Client: The target is a MoaD family protein from a Nitrososphaeria archaeon.

Target sequence: MGIRVKLYSRLKEIAGKDEIILNQVPRNVGELIESISRTFGEEFRKAVYQEERLRDNLMILVNGHSIKLLKGIETPLTEDDNVSIDVIDLVEIIGGG

Starting antibody Fv: VH: QVQLQESGPGLVAPSQSLSITCTVSGFSLTSSYINWVRQPPGKGLEWLGMIFSRGGTAYNSALKSRLSISKDNSKSQVFLKMNSLHTDDTARYYCAREVSPGGLYWGQGTTLTVSS VL: DIVLTQSPASLSASVGETVTITCRASGNADGKLAWYQQKQGKSPQLLVYSASKLADGVPSRFSGSGSGTQYSLKINSLQPEDFGSYYCQHFYPDSITFGGGTKLEIK

Structure prediction before any mutation:
């Protein structure tokens, strides 16, 4: 019932939990991110937004499909969708390879 | 200075619709979350719903079928509409800005009486 | 949704006393709890957010505490202006709920 949201990496650490269930269905991914960011405060907002735009290093999946291959933040959501949100930080490569 | 001021019809007959306007100043609706809360005479607080900075809404599930919240960012106004009024909808209606995680800064409220 | 149960529903106390109002959540509120003061005929005013953080301008005689399902508002050395109603509030990403209120009256 609702939307299941899984958080990974430092988003999980900031939120202090790895799963949130929304009881109401946001119209799209952008609204979902906004509602969750409201809940977990400034550190969470900084992890997902830069200058009021979603950061390029977020990996957001709706039912296993990247929103970059859908409608981005305008990707519609429906009852019982599963959304995962991860932050992909660049890792410095040591040794060449 | 942050201000929120509600204005509404004051008195409405049962079965009619309510429209209340919250006019804000001192902050932008494009970066704020606005909640609506009501308080029947002598009773506690009941959350009605909210509008997010990007225009998404969430509602009290018991009232959702009768509620609509919208806004006009350029006019600094938020609107609450409620259909099919009952005498039990008599209350003071507040709009409130979120100023911390979940913490609210309230307007003065406007009274609605639903009576024949 | 989480249901909030405040106790006591009403309380009489004298100026100078210390009082504690409690708010019990039906499930883990995760510290997402605020307290409001409402004086007769006025709108609610934020006292505490995030369970224990004092809002700007609120006197230090007010303090909030708690975690999980149990939260408290403590008022040290009551002043005449502290009488009125108090509400706890929990928020979830897509909803807000309020406790039933506690009326604090002068003895």
């Amino acid at each position: 019932m609702g939307i299941r949201v899984k958080l990974y990496s430092r988003l999980k650490e900031i939120a202090g939990k790895d799963e949130i269930i929304l009881n109401q269905v946001p119209r799209n991914v952008g609204e979902l991110i906004e509602s969750i960011s409201r809940t977990f405060g400034e550190e969470f907002r900084k992890a997902v937004y830069q200058e009021e735009r979603l950061r390029d290093n977020l990996m957001i999946l709706v039912n296993g499909h990247s929103i970059k291959l859908l409608k981005g933040i305008e990707t519609p959501l429906t009852e019982d969708d599963n959304v995962s949100i991860d932050v992909i930080d660049l890792v410095e490569i040591i040794g060449g390879g | 200075q942050v201000q929120l001021q509600e204005s509404g019809p004051g008195l409405v007959a049962p079965s009619q619709s309510l429209s209340i306007t919250c006019t804000v100043s001192g902050f932008s609706l494009t970066s704020s979350y606005i909640n609506w809360v009501r308080q029947p005479p002598g009773k506690g607080l009941e959350w009605l719903g909210m509008i997010f900075s990007r225009g998404g809404t969430a509602y009290n599930s018991a009232l959702k079928s009768r509620l609509s919240i919208s806004k006009d960012n350029s006019k600094s106004q938020v609107f609450l509409k409620m259909n099919s009024l009952h005498t039990d909808d008599t209350a003071r209606y507040y709009c409130a800005r979120e100023v911390s995680p979940g913490g609210l800064y309230w307007g003065q409220g406007t009274t609605l009486t639903v009576s024949s | 949704d989480i249901v909030l149960t405040q106790s006591p529903a009403s309380l009489s106390a004298s100026v100078g006393e210390t009082v504690t109002i409690t708010c019990r959540a039906s499930g883990n509120a995760d510290g997402k709890l605020a307290w409001y003061q409402q004086k007769q005929g006025k709108s609610p005013q934020l006292l505490v957010y995030s369970a224990s953080k004092l809002a700007d301008g609120v006197p230090s005689r007010f303090s909030g505490s708690g975690s999980g399902t149990q939260y408290s508002l403590k008022i040290n050395s009551l002043q005449p202006e502290d009488f009125g109603s108090y509400y706890c509030q929990h928020f979830y990403p897509d909803s807000i709920t309020f406790g039933g209120g506690t009326k604090l009256e002068i003895k």

Consultant: All structures and binding effects here are computed predictions, with no experimental measurement behind them.

Client: Numbering sequentially along the heavy chain (HC) and light chain (LC), the first step is LC D94P, in CDR-L3. What happens?

Consultant: It is predicted to weaken binding, so the starting design remains our template, the best so far. LC D94 hydrogen-bonds to the backbone of target loop residues N23 and Q24. Proline rests against that loop and gains a backbone bond to target R38, but has no polar side chain. Losing the loop bonds probably outweighs the gain.

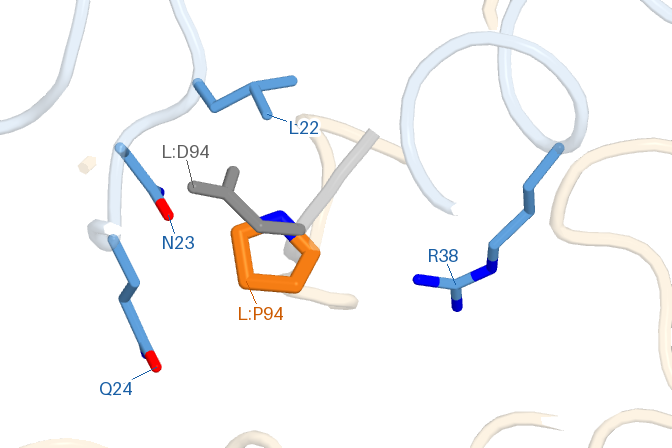
LC D94P near target N23, Q24 and R38, with the old side chain gray, the new one orange and target residues blue. The close-ups each come from a single predicted structure, whose polar contacts are dashed; the text counts only contacts that most of the models share.

Client: What about HC G55P, in CDR-H2?

Consultant: This design is far less likely to bind, by the model, and is dropped. HC G55 only grazes target R27, and the proline variant has no reliable predicted pose. Glycine permits backbone angles that proline cannot adopt, so the loop's shape may depend on it.

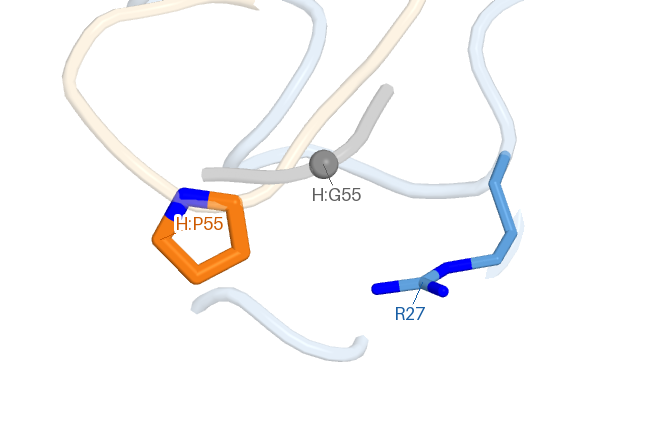
HC G55P beside target R27.

Client: And LC P93W, in CDR-L3?

Consultant: It scores below the template and is not kept. LC P93 nestles against target L22, S35 and T39, between a strand and a helix. Tryptophan reaches further, to target I20 and F40, but LC K32 loses contact with F40 and the bonds around HC R54 rearrange. The compact, rigid proline may simply fit this spot better.

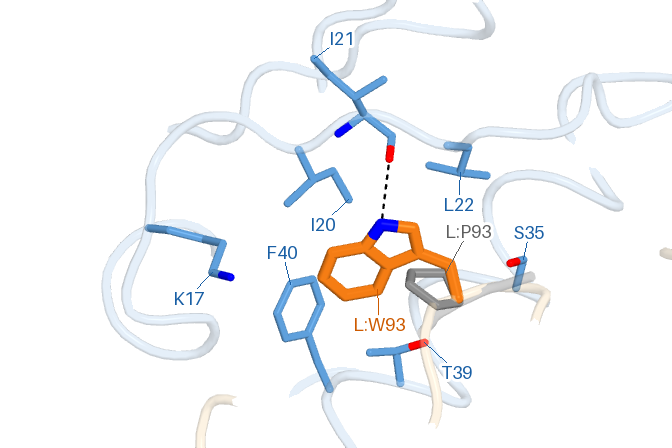
LC P93W among target I20, L22, S35, T39 and F40.

Client: How does HC S53Y, in CDR-H2, fare?

Consultant: I expect a weaker binder, so serine stays. HC S53 hydrogen-bonds to E34 on the target helix through both its backbone and its hydroxyl. Tyrosine gives that up to touch and bond with target R45. A short hydroxyl side chain seems better placed to hold the glutamate.

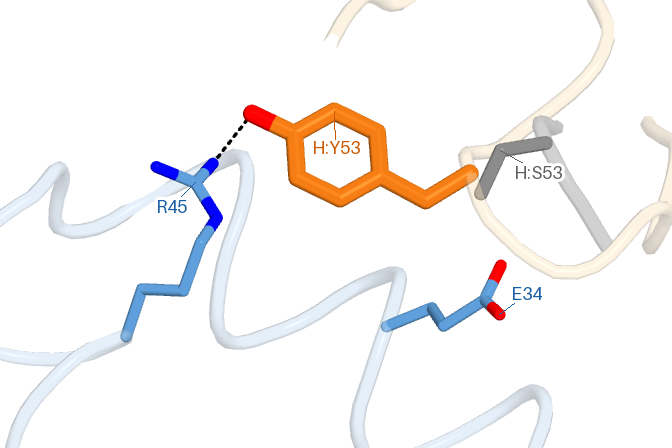
HC S53Y with target E34 and R45.

Client: What does LC Y92S do in CDR-L3?

Consultant: It is predicted to strengthen binding and becomes the template. LC Y92 lies against target I21 and bonds to its backbone. Serine loses those contacts, retaining only the backbone bond to target R38, so the contacts do not explain the gain. Perhaps a small side chain lets the loop settle more easily.

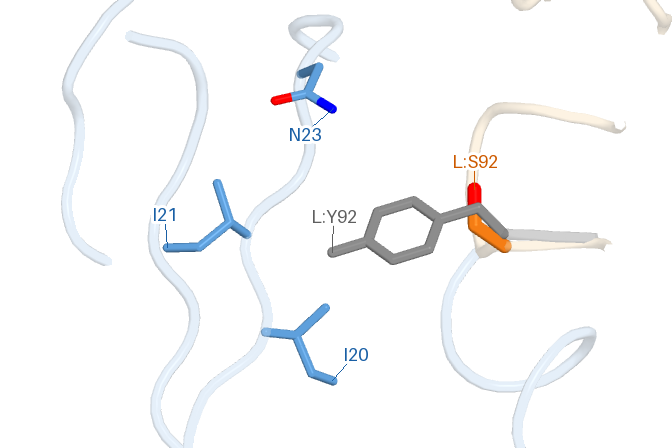
LC Y92S near target I20, I21 and N23.

Client: Next is HC F52L, in CDR-H2.

Consultant: That scores above the template and is carried forward with LC S92. HC F52 sits against E34, S35 and R38 on the target helix. Leucine keeps E34 and S35, while LC P93 gains a backbone bond to target S35. My reading is that a smaller, still hydrophobic side chain lets the helix seat more comfortably.

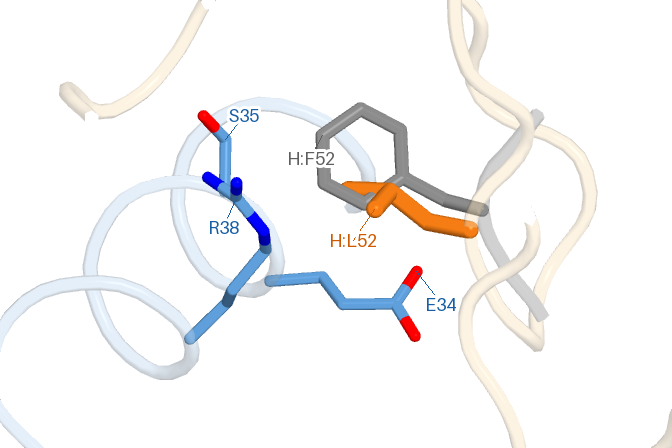
HC F52L against target E34, S35 and R38.

Client: And HC Y33L, in CDR-H1?

Consultant: The edit is predicted to destabilize the complex, so we keep tyrosine. HC Y33 touches both target E34 and R38, whereas leucine touches only R38. A new backbone bond from HC G56 to target E31 apparently cannot compensate. The broad ring may be needed to span these long, charged side chains.

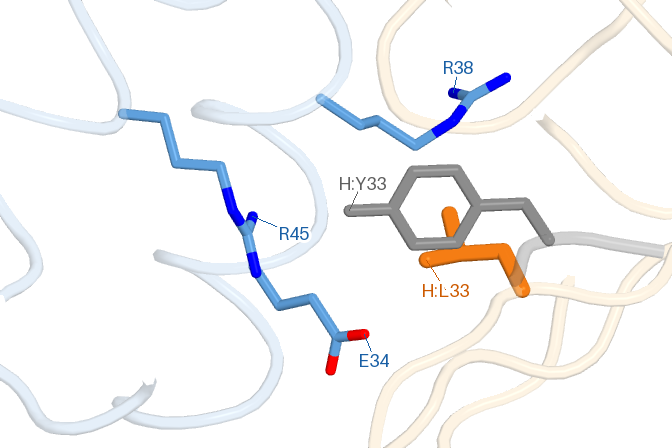
HC Y33L near target E34, R38 and R45.

Client: What comes of LC S92Q?

Consultant: It scores below the template, which keeps serine. Both residues make the same backbone bond to target R38, so the contacts offer no explanation. Since serine also outscores tyrosine, I infer that small size suits this position.

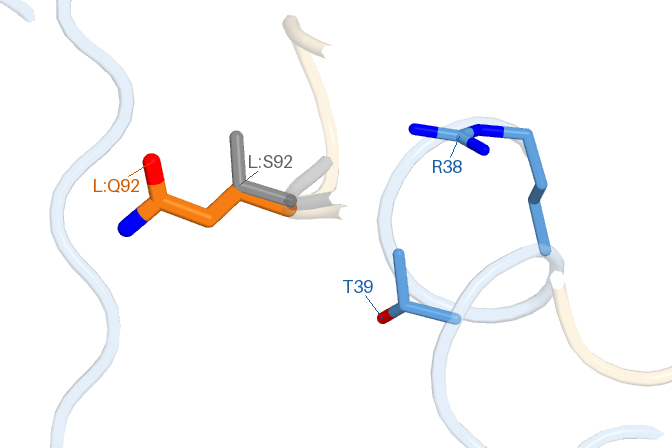
LC S92Q beside target R38 and T39.

Client: How about HC L52D?

Consultant: Binding is predicted to weaken sharply, and leucine stays. HC L52 rests on target E34 and S35, but with aspartate the model finds no convincing arrangement of the complex. Burying a negative charge beside target E34 is plausibly costly, a problem neither leucine nor phenylalanine has.

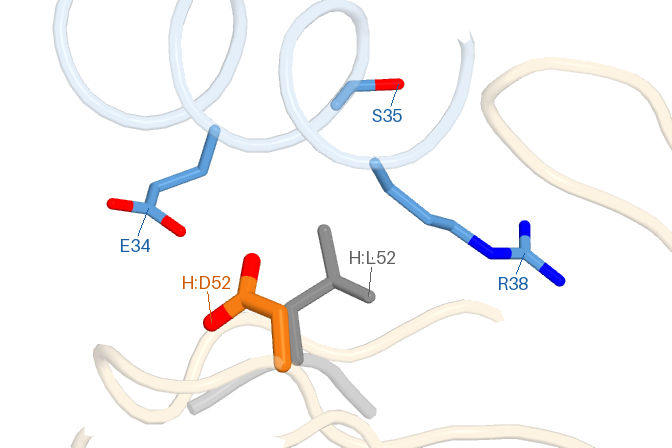
HC L52D with target E34, S35 and R38.

Client: What is the prediction for HC G56Y, in CDR-H2?

Consultant: It is expected to be a stronger binder and joins LC S92 and HC L52 in the template. HC G56 hardly reaches target E31. Tyrosine lies across target Q24, P26, E31 and S35, and hydrogen-bonds to the Q24 backbone. Nearby, HC R54 gains contacts with target R27 and G30, and HC L52 with R38. The ring appears to fill unused space between the target's loop and helix.

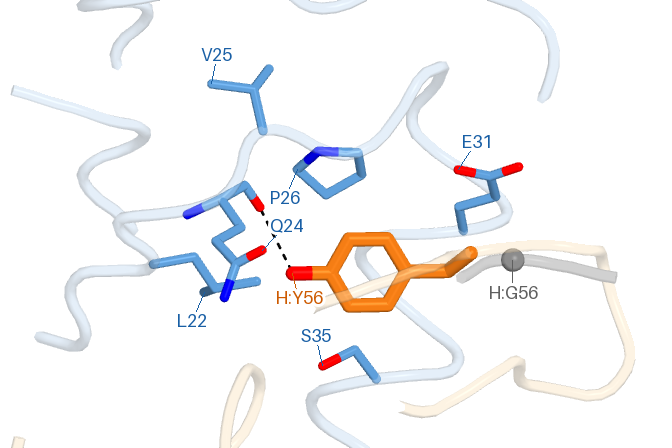
HC G56Y among target Q24, P26, E31 and S35.

Client: And HC Y59L, also in CDR-H2?

Consultant: Predicted binding is essentially unchanged, so the template stands. Tyrosine and leucine both bond to target Q24 through their own backbone, which probably explains why the side chain matters little.

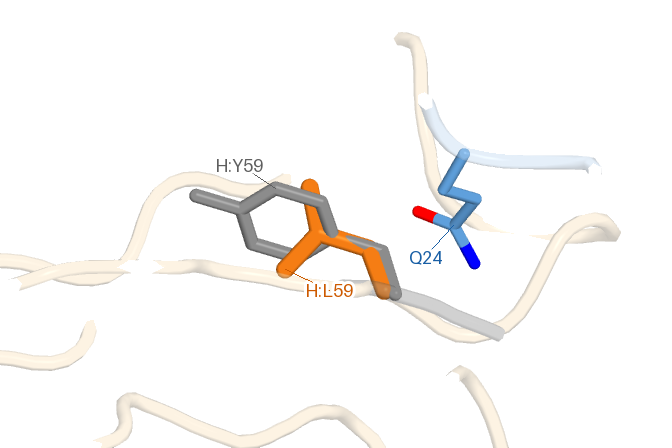
HC Y59L beside target Q24.

Client: What about LC I96Y, in CDR-L3?

Consultant: It scores about level with the template and is not adopted. LC I96 only brushes target R38. Tyrosine hydrogen-bonds to it, and LC F91 comes into contact with it too. That arginine already has a salt bridge to HC E98, so another polar partner may add little.

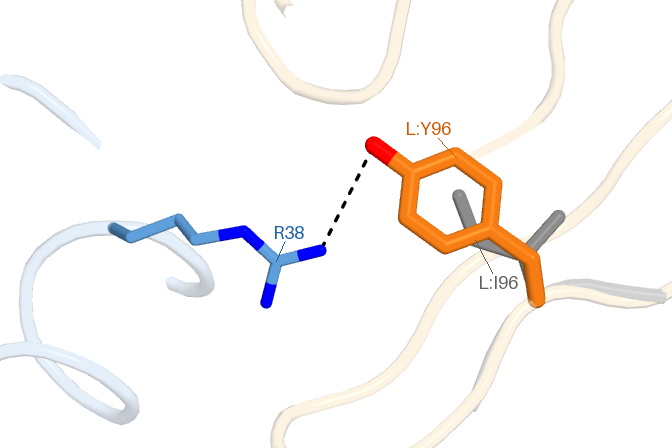
LC I96Y next to target R38.

Client: How does HC Y56S turn out?

Consultant: It is expected to be a much weaker binder, so tyrosine remains. Serine touches only target E31, giving up P26, S35 and the contacts with Q24, including the hydrogen bond. HC R54 also lets go of target R27 and G30, and HC Y33 of E34. A hydroxyl seems of little use without the ring to fill the space and position it.

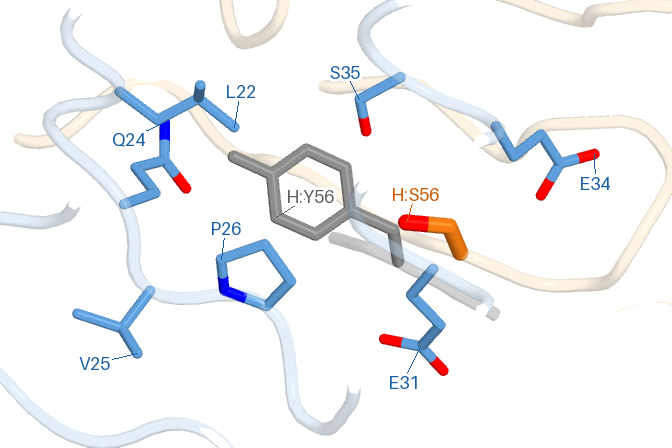
HC Y56S near target Q24, P26, E31, E34 and S35.

Client: What happens with LC D94N?

Consultant: The complex is predicted to be greatly destabilized, and we keep aspartate. Asparagine bonds to target N23, at both backbone and side chain, but loses the hold LC D94 has on Q24. The two are nearly the same size, so the carboxylate's ability to accept bonds from backbone NH groups is probably what matters. Proline lacks that ability too.

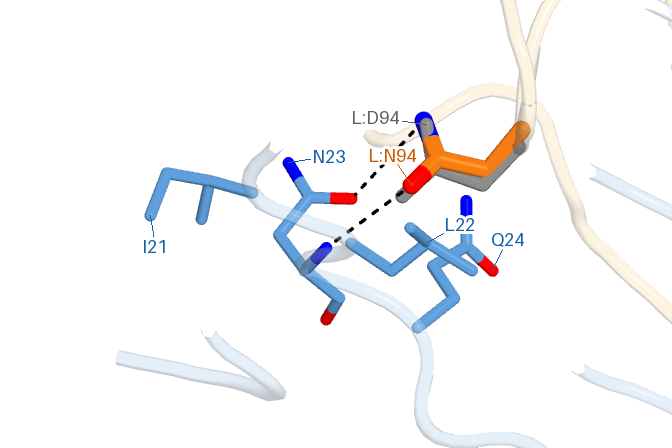
LC D94N alongside target L22, N23 and Q24.

Client: And HC Y56H?

Consultant: By the model, it is less likely to bind, so the template is unchanged. Histidine keeps tyrosine's contacts with target P26 and E31, but reaches neither Q24 nor S35. Together with glycine and serine, it suggests that this site rewards both a large ring and a far-reaching hydroxyl.

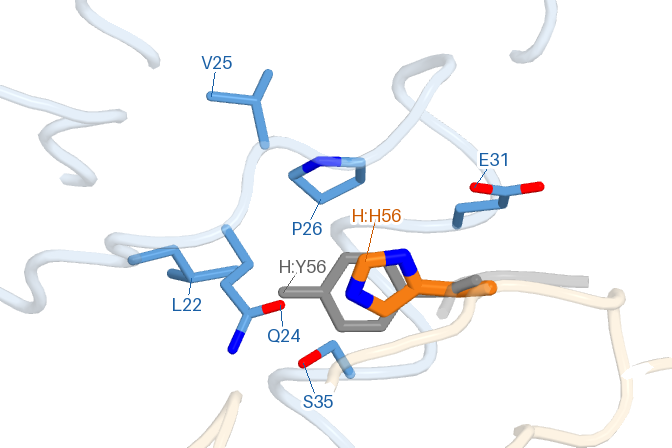
HC Y56H among target Q24, P26, E31 and S35.

Client: Which design is best overall?

Consultant: The one combining LC Y92S, HC F52L and HC G56Y. It scores far above the starting design, and its interface is predicted with confidence.

Final sequence: VH: QVQLQESGPGLVAPSQSLSITCTVSGFSLTSSYINWVRQPPGKGLEWLGMILSRGYTAYNSALKSRLSISKDNSKSQVFLKMNSLHTDDTARYYCAREVSPGGLYWGQGTTLTVSS VL: DIVLTQSPASLSASVGETVTITCRASGNADGKLAWYQQKQGKSPQLLVYSASKLADGVPSRFSGSGSGTQYSLKINSLQPEDFGSYYCQHFSPDSITFGGGTKLEIK

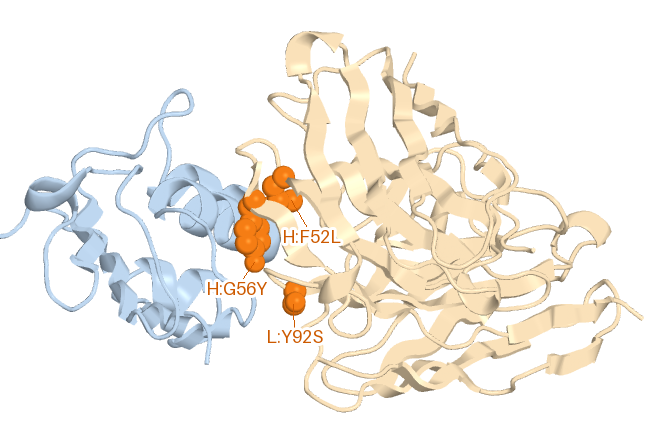
The final complex, with the target pale blue, the binder pale orange and side chains that differ from the start as orange spheres.

Client: So what does this target want from a binder?

Consultant: The predictions favor gripping both the target helix around E34, S35 and R38 and the loop around N23 and Q24. On the helix, they favor a broad aromatic at HC Y33, a modest hydrophobic side chain at HC L52 and a small hydrogen-bond donor at HC S53. HC E98 pairs with target R38, though no step tests it.

On the loop, they favor a carboxylate at LC D94 to hold the backbone, and tyrosine at HC 56 to bridge across to the helix. LC 92 does best small, and LC 93 does better as proline than tryptophan. HC 59 tolerates leucine and LC 96 tyrosine, without predicted benefit.

The predictions argue most strongly against proline at HC 55, a negative charge at HC 52, serine at HC 56 and asparagine at LC 94. They also disfavor bulk at HC 53, LC 92 and LC 93, even where it brings new contacts.